Sequence changes in an antibody Fv modelled against a bacterial YcfA family protein

The starting design was an antibody Fv whose heavy chain (HC) lay against a helix and a loop of the target, a bacterial YcfA family protein, while its light chain (LC) covered a neighbouring strand. All structures and binding outcomes here were predicted by computation, and none came from an assay.

Target sequence: MFLAKYVTLSVTEIPPVQRSGSMKVREVINRLETDGWYLARTKGSHRQFKHPDKTGTVTVSGKPNVDVPIGTLKNIWRQAQLEEE

Starting design: VH: DVQLQESGPSLVKPSQTLSLTCSVTGDLVSTGYWSWIRKFPGNRLEYMGYVRTDGSATYNPSLKSRISITRDTSKNQYYLDLNSVTTEDTATYYCANGALNYWGQGTLVTVSA VL: DIVLTQSPATLSVTPGNSVSLSCRASQSVGEILHWYQQKSHESPRLLIKAASDLNSGIPSRFSGSGSGTDFTLSINSVETEDFGMYFCQQWEGFPTTFGGGTKLEIK

The two are predicted to dock like this:
């Protein structure tokens, strides 16, 4: 699958803090918020985001300064319709 | 790390078009939602609208099609045009990202004869 | 449009004391209510997301509570840098709207 409009927005366009293919939770949240996702609800450690145009929700968990593993990060981007392939 | 900065004239005459530029650094205009907000004298804030990743826009109905929000992804900028202004459009204008967590410093635009 | 009514319009406080600011919505916004601080000649600064989620970098003396129509921003032990305007914002409905603000000033 080629998602050209989302591929140009991939991990390479996210802030340059790169290690082991992960980002900190706060950096993930900032990227979502730039795309128009806003926090709608918190439940425990889970943040649920909504978007004015996109259906569904995106969930981001963990303390802001914690690294998000690459597999979790890919899943977040898929939920946000910001997939990299 | 996203930074936004408004620029444009500070004085506009009634019936003219108010035109502002937002310059974005630390992120790509092409990849996000970008907003304009204004604050009137007396501290009333009004959301004006946003431009999407595909370049289309949605506007506050209160602006009655007087508004246009556009972008130039090659310059990493987006723009506000507000047509047919009156003195009631005097406000500080802010650009902001989609979720409104990064704002520019704001620019005061006075509409007077 | 969803109207947000903030009270009081002005709140005078001596540094070291605690305050609560009210925001009331004309219809339910669930938890989708955000709080901003704006000092003179500065841009708005996001404090609280979704009623109670403290934004990154915001001191823990700030907290938020409420759901539905009644919301509160609390500042525990006000510091001199906290004086300024405070706005609530809802994003349950479009357009997103803001409250009229509360001015927090030194007593």

Numbering is sequential along each chain. HC A99 and HC N101 hydrogen bonded to target E33 in the helix, and LC K49 formed a salt bridge with it. HC Y33, Y50 and R52 converged on target D53 in the loop. LC I32, A50, D53 and W91 lined the strand at target Y38 to A40. Each mutant was made from, and compared with, the current lead, initially this design.

(1) LC F94Q appeared to boost predicted binding. The CDR-L3 phenylalanine had made no stable contact, whereas glutamine lay against target P52 and hydrogen bonded to its backbone. An amide probably suited this exposed loop backbone better than a ring. LC D53 also gained a hydrogen bond to target T42. This mutant became the current lead.

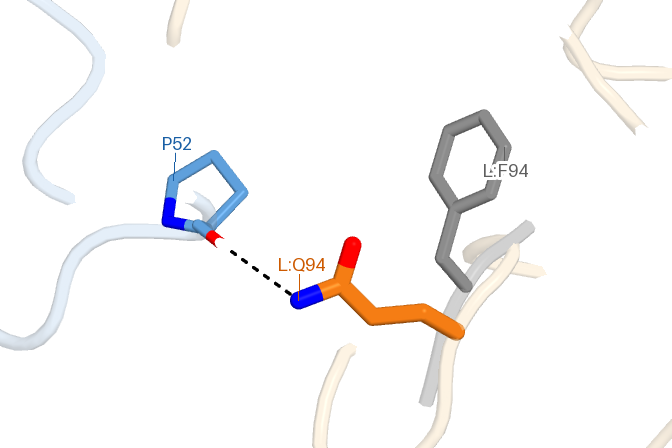
LC F94Q beside target P52, with the old side chain in gray, the new one in orange and target residues in blue. Only one of the repeated predictions is pictured each time, with dashes for its possible hydrogen bonds; a bond that most other predictions lack is treated as absent in the text.

(2) LC K49I was expected to weaken binding greatly. Isoleucine retained this framework position's contact with target L39 but could not replace the salt bridge to target E33. The Fv shifted, and HC A99 lost its backbone hydrogen bond to the same glutamate, suggesting that the lysine helped position both chains. The change was dropped.

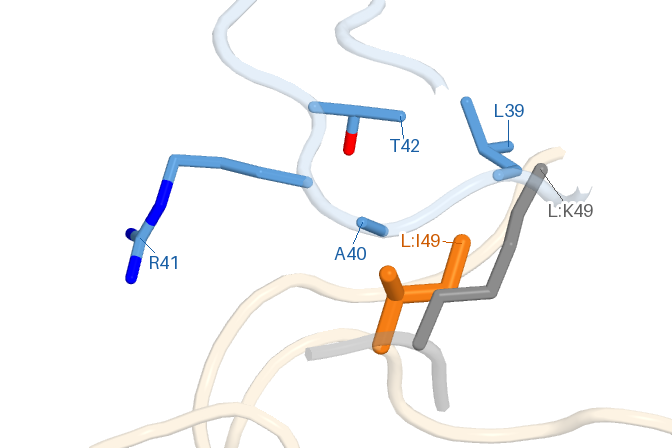
LC K49I with target L39, A40, R41 and T42, the old binder superposed on the new pose.

(3) Once LC H34S/A50V was introduced, the modelled interaction was undermined. Serine gave up the CDR-L1 histidine's marginal contact with target Y38 and L39, while valine in CDR-L2 met target L39 and A40 as alanine had. LC E92 gained a salt bridge to target K50, but the one between LC K49 and target E33 broke. Neither change was kept.

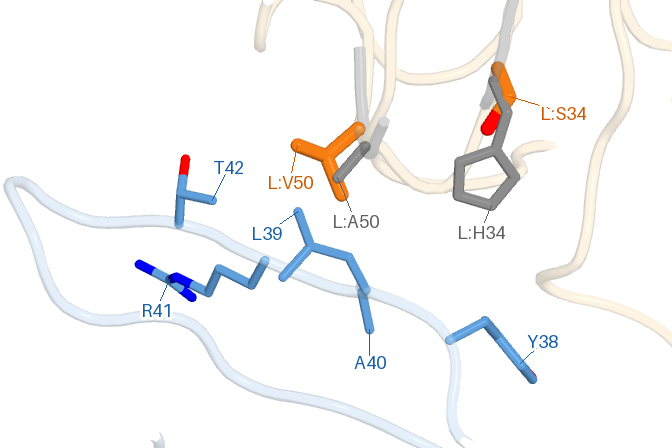
LC H34S/A50V with target Y38 through T42.

(4) LC A50V alone was predicted to bind more weakly than the current lead and was discarded. Valine still touched target L39 and A40, but the pose moved. LC K49 again lost its salt bridge, and LC D53 lost hold of target L39 and T42. The branched side chain was probably too bulky against the strand, which may also explain mutant 3.

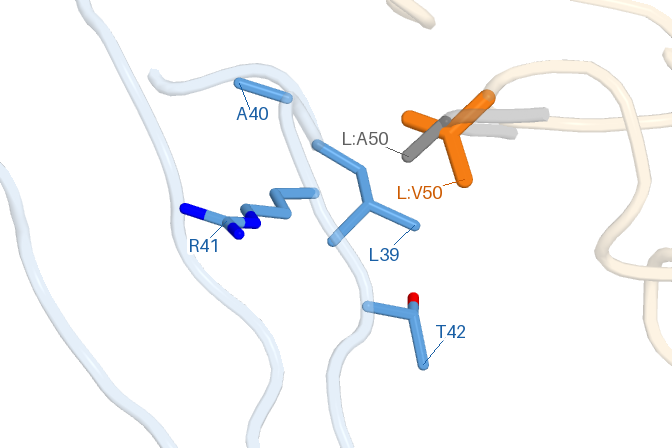
LC A50V with target L39, A40, R41 and T42.

(5) HC G98K appeared to compromise predicted binding severely and was rejected. The CDR-H3 glycine had only grazed target E33, T34 and G36, and with lysine the Fv could not be placed reliably. There may have been no room for a side chain at the end of the helix.

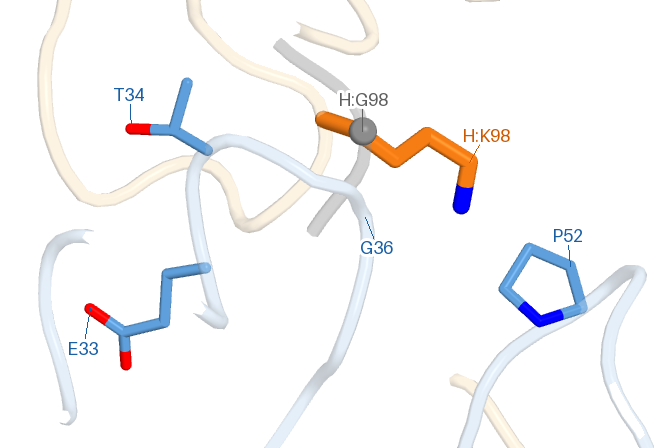
HC G98K with target E33, T34, G36 and P52.

(6) HC Y50R was expected to strengthen binding. Arginine preserved this CDR-H2 position's contact with target P52 and replaced a hydrogen bond to target D53 with a salt bridge. That aspartate also exchanged a hydrogen bond from HC Y33 for one from HC T58. A second positive charge, alongside HC R52, plausibly suited the acidic loop. The change was carried forward.

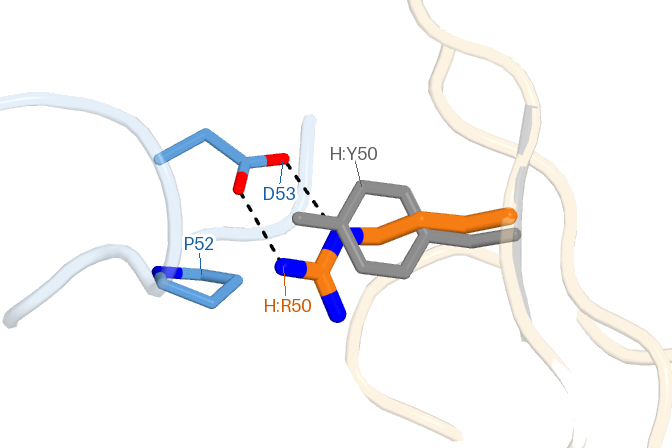
HC Y50R with target P52 and D53.

(7) With HC N97D/LC K49N, the computed interaction was greatly undermined, and no dependable pose emerged. The CDR-H3 asparagine had hydrogen bonded to target T34, and the lysine had paired with target E33. Adding an acid and removing a base near an acidic helix may both have hurt, although their effects could not be separated. The pair was dropped.

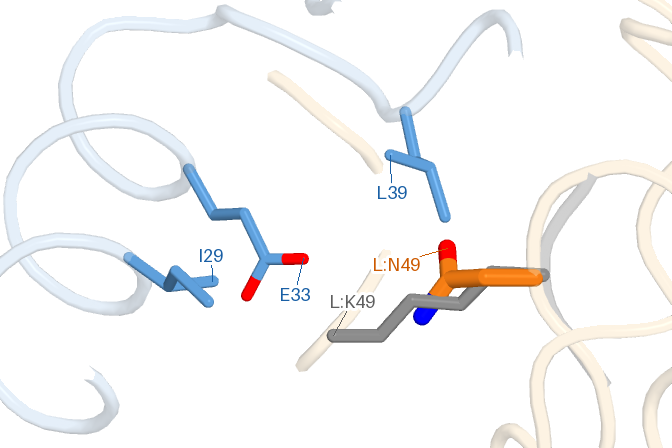
LC K49N with target I29, E33 and L39, the mutant superposed on the earlier design's pose.

(8) The LC E31P mutant and the current lead were predicted to bind about equally. The CDR-L1 glutamate had skimmed target A40, R41 and T42, and proline rested against target R41. This peripheral position seemed to contribute little with either residue, and glutamate was retained.

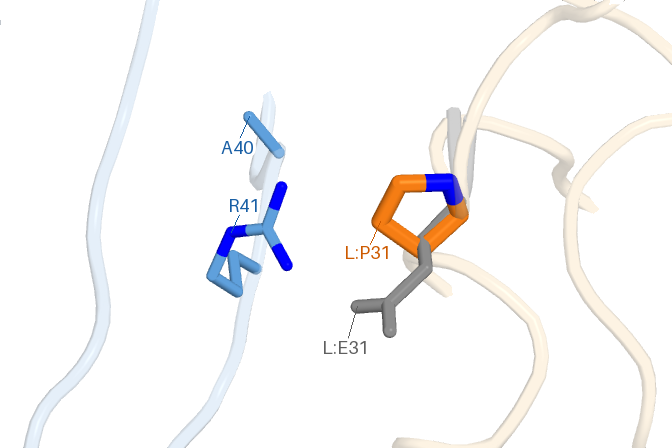
LC E31P with target A40 and R41, the old binder superposed on the new pose.

(9) HC Y33L/N97H appeared to improve predicted binding. In CDR-H1, tyrosine had shared a backbone hydrogen bond with target T34 and touched target D35, H51, D53 and K54. Leucine instead settled against target G36, H51 and P52, perhaps a better fit for a compact nonpolar group. Histidine stayed against target T34 without asparagine's hydrogen bond, and LC D53 gained a salt bridge to target R47. Neither change could be credited alone, and both entered the current lead.

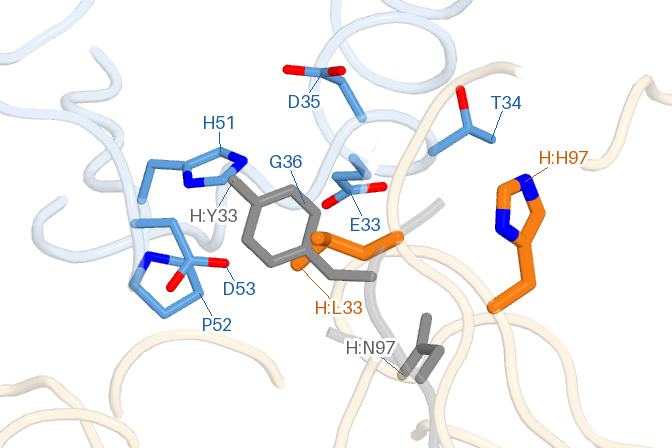
HC Y33L/N97H with target E33 through G36 and H51 through D53.

(10) HC N101K was expected to leave binding essentially unchanged and was not adopted. In CDR-H3, lysine replaced asparagine's hydrogen bond to target E33 with a salt bridge and added a hydrogen bond to target N30. Because LC K49 already paired with that glutamate, another charge may have added little.

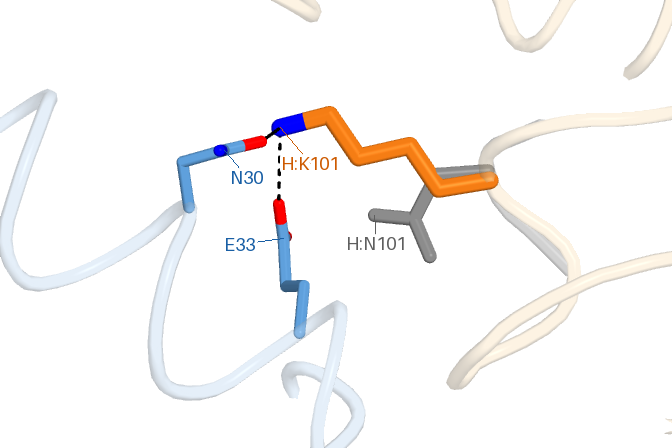
HC N101K with target N30 and E33.

(11) Once HC G32R was made, the modelled interaction was much weaker. The CDR-H1 glycine had lightly brushed target T34 and D35. Arginine hydrogen bonded to target T34 but pressed against target R31, where the like charges probably repelled. LC D53 also lost its links to target T42 and R47. Glycine was retained.

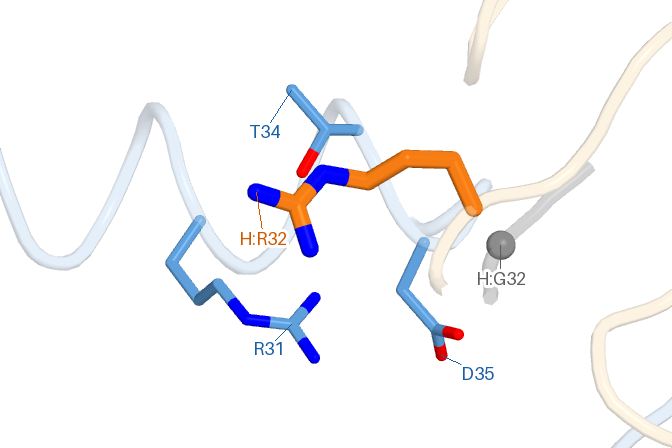
HC G32R with target R31, T34 and D35.

(12) The HC R52N mutant was predicted to bind less tightly than the current lead and was set aside. The CDR-H2 arginine had formed a salt bridge with target D53, which the shorter, neutral asparagine scarcely reached. HC R50 alone apparently could not compensate. Hydrogen bonds from HC N101 to target E33 and from LC D53 to target T42 also disappeared.

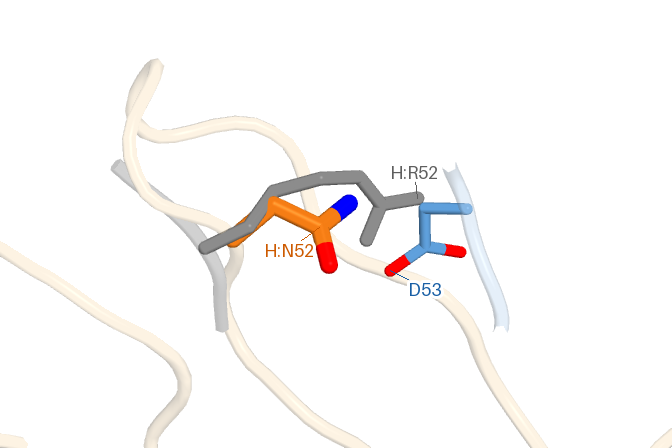
HC R52N with target D53.

(13) HC L33I appeared neutral for predicted binding. Of leucine's contacts with target G36, H51 and P52, isoleucine kept only the first, and HC N101 lost its hydrogen bond to target E33. These contacts thus seemed dispensable with a similar aliphatic residue in place. Leucine remained in the current lead.

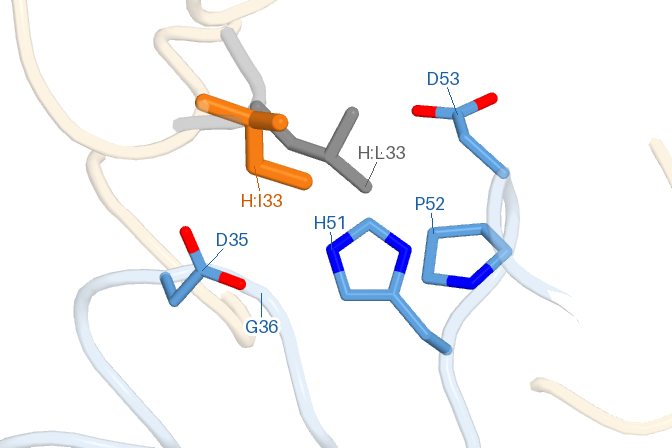
HC L33I with target D35, G36, H51, P52 and D53.

(14) HC G26A was expected to make little difference to binding and was not kept. Neither residue at this CDR-H1 position made lasting contact with the target. The pose shifted, with HC R50 packing against target D53 and the HC A99 side contact moving from target E33 to G36, apparently at no net cost.

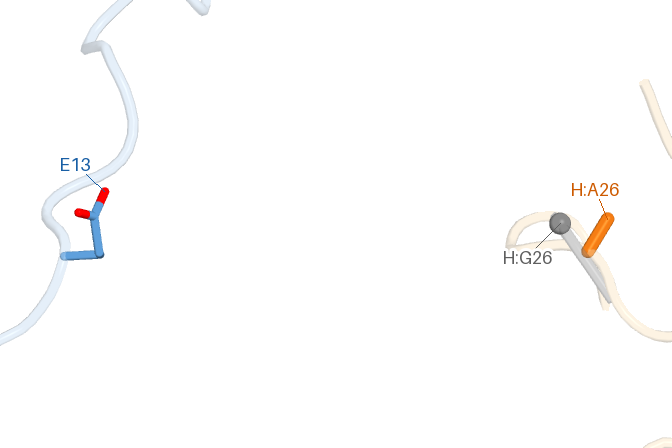
HC G26A with target E13.

(15) With HC G98Y, the computed interaction was severely undermined, and the change was rejected. Glycine's close approach to target E33, T34 and G36 gave way to an uncertain pose, as it had with lysine. The same result from two chemically different large residues pointed to a lack of space, or to a loop shape that required glycine.

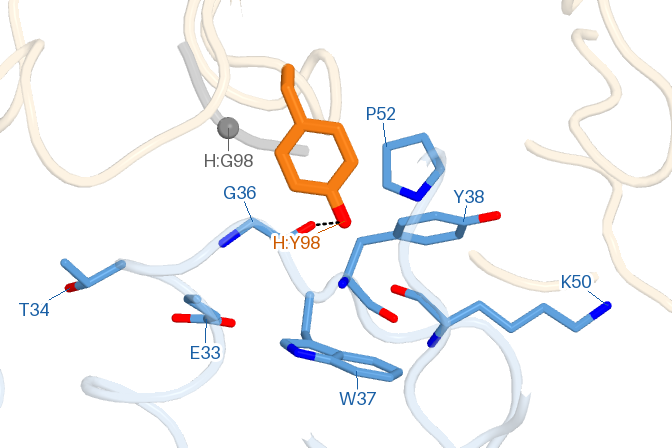
HC G98Y with target E33, T34, G36, W37, Y38, K50 and P52.

(16) The HC A99W/LC D53L mutant was predicted to bind far more weakly than the current lead. In CDR-H3, tryptophan kept alanine's contacts with target E33 and Y38 and extended to target G36 and W37. In CDR-L2, leucine still touched target L39 but forfeited the hydrogen bond to target T42 and salt bridge to target R47. Lost polar pairing, crowding by tryptophan, or both could have been responsible. Both changes were dropped.

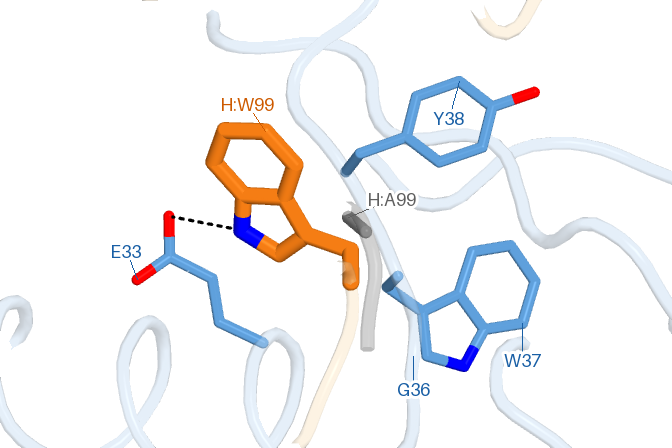
HC A99W with target E33, G36, W37 and Y38.

(17) HC R50Y/H97N, which restored two starting residues, appeared to reduce predicted binding sharply and was discarded. Tyrosine offered target D53 a hydrogen bond in place of the salt bridge, and asparagine made only faint contact with target T34, where histidine had packed. HC Y102 also lost a hydrogen bond to target N30. The result agreed with mutant 6 but did not isolate the histidine's contribution.

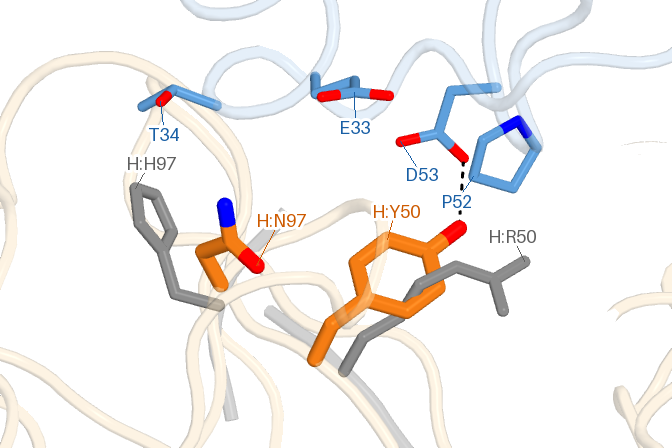
HC R50Y/H97N with target E33, T34, P52 and D53.

The best design overall was mutant 9, carrying HC Y33L/Y50R/N97H and LC F94Q. It was predicted to bind far better than the starting design, with a confidently modelled interface.

Final design: VH: DVQLQESGPSLVKPSQTLSLTCSVTGDLVSTGLWSWIRKFPGNRLEYMGRVRTDGSATYNPSLKSRISITRDTSKNQYYLDLNSVTTEDTATYYCAHGALNYWGQGTLVTVSA VL: DIVLTQSPATLSVTPGNSVSLSCRASQSVGEILHWYQQKSHESPRLLIKAASDLNSGIPSRFSGSGSGTDFTLSINSVETEDFGMYFCQQWEGQPTTFGGGTKLEIK

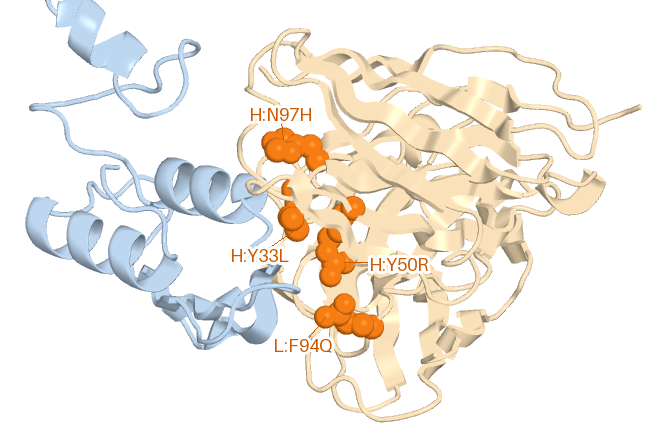
The final complex, with the target in pale blue, the binder in pale orange and side chains differing from the start as orange spheres.

Overall, the predictions favored positive partners for two target acids: arginines at HC 50 and HC 52 for target D53, and lysine at LC 49 for target E33, supported by the HC A99 backbone and either asparagine or lysine at HC 101. At the target loop, they favored glutamine at LC 94 and accepted leucine or isoleucine at HC 33, with histidine at HC 97 against target T34. Along the strand, the preferred design kept LC I32 and LC W91 on target Y38, a small alanine at LC 50, and LC D53 facing target T42 and R47. The predictions disfavored large residues at HC 98, added bulk at LC 50, arginine at HC 32 beside target R31, and removal of the charges at LC 49 or HC 52.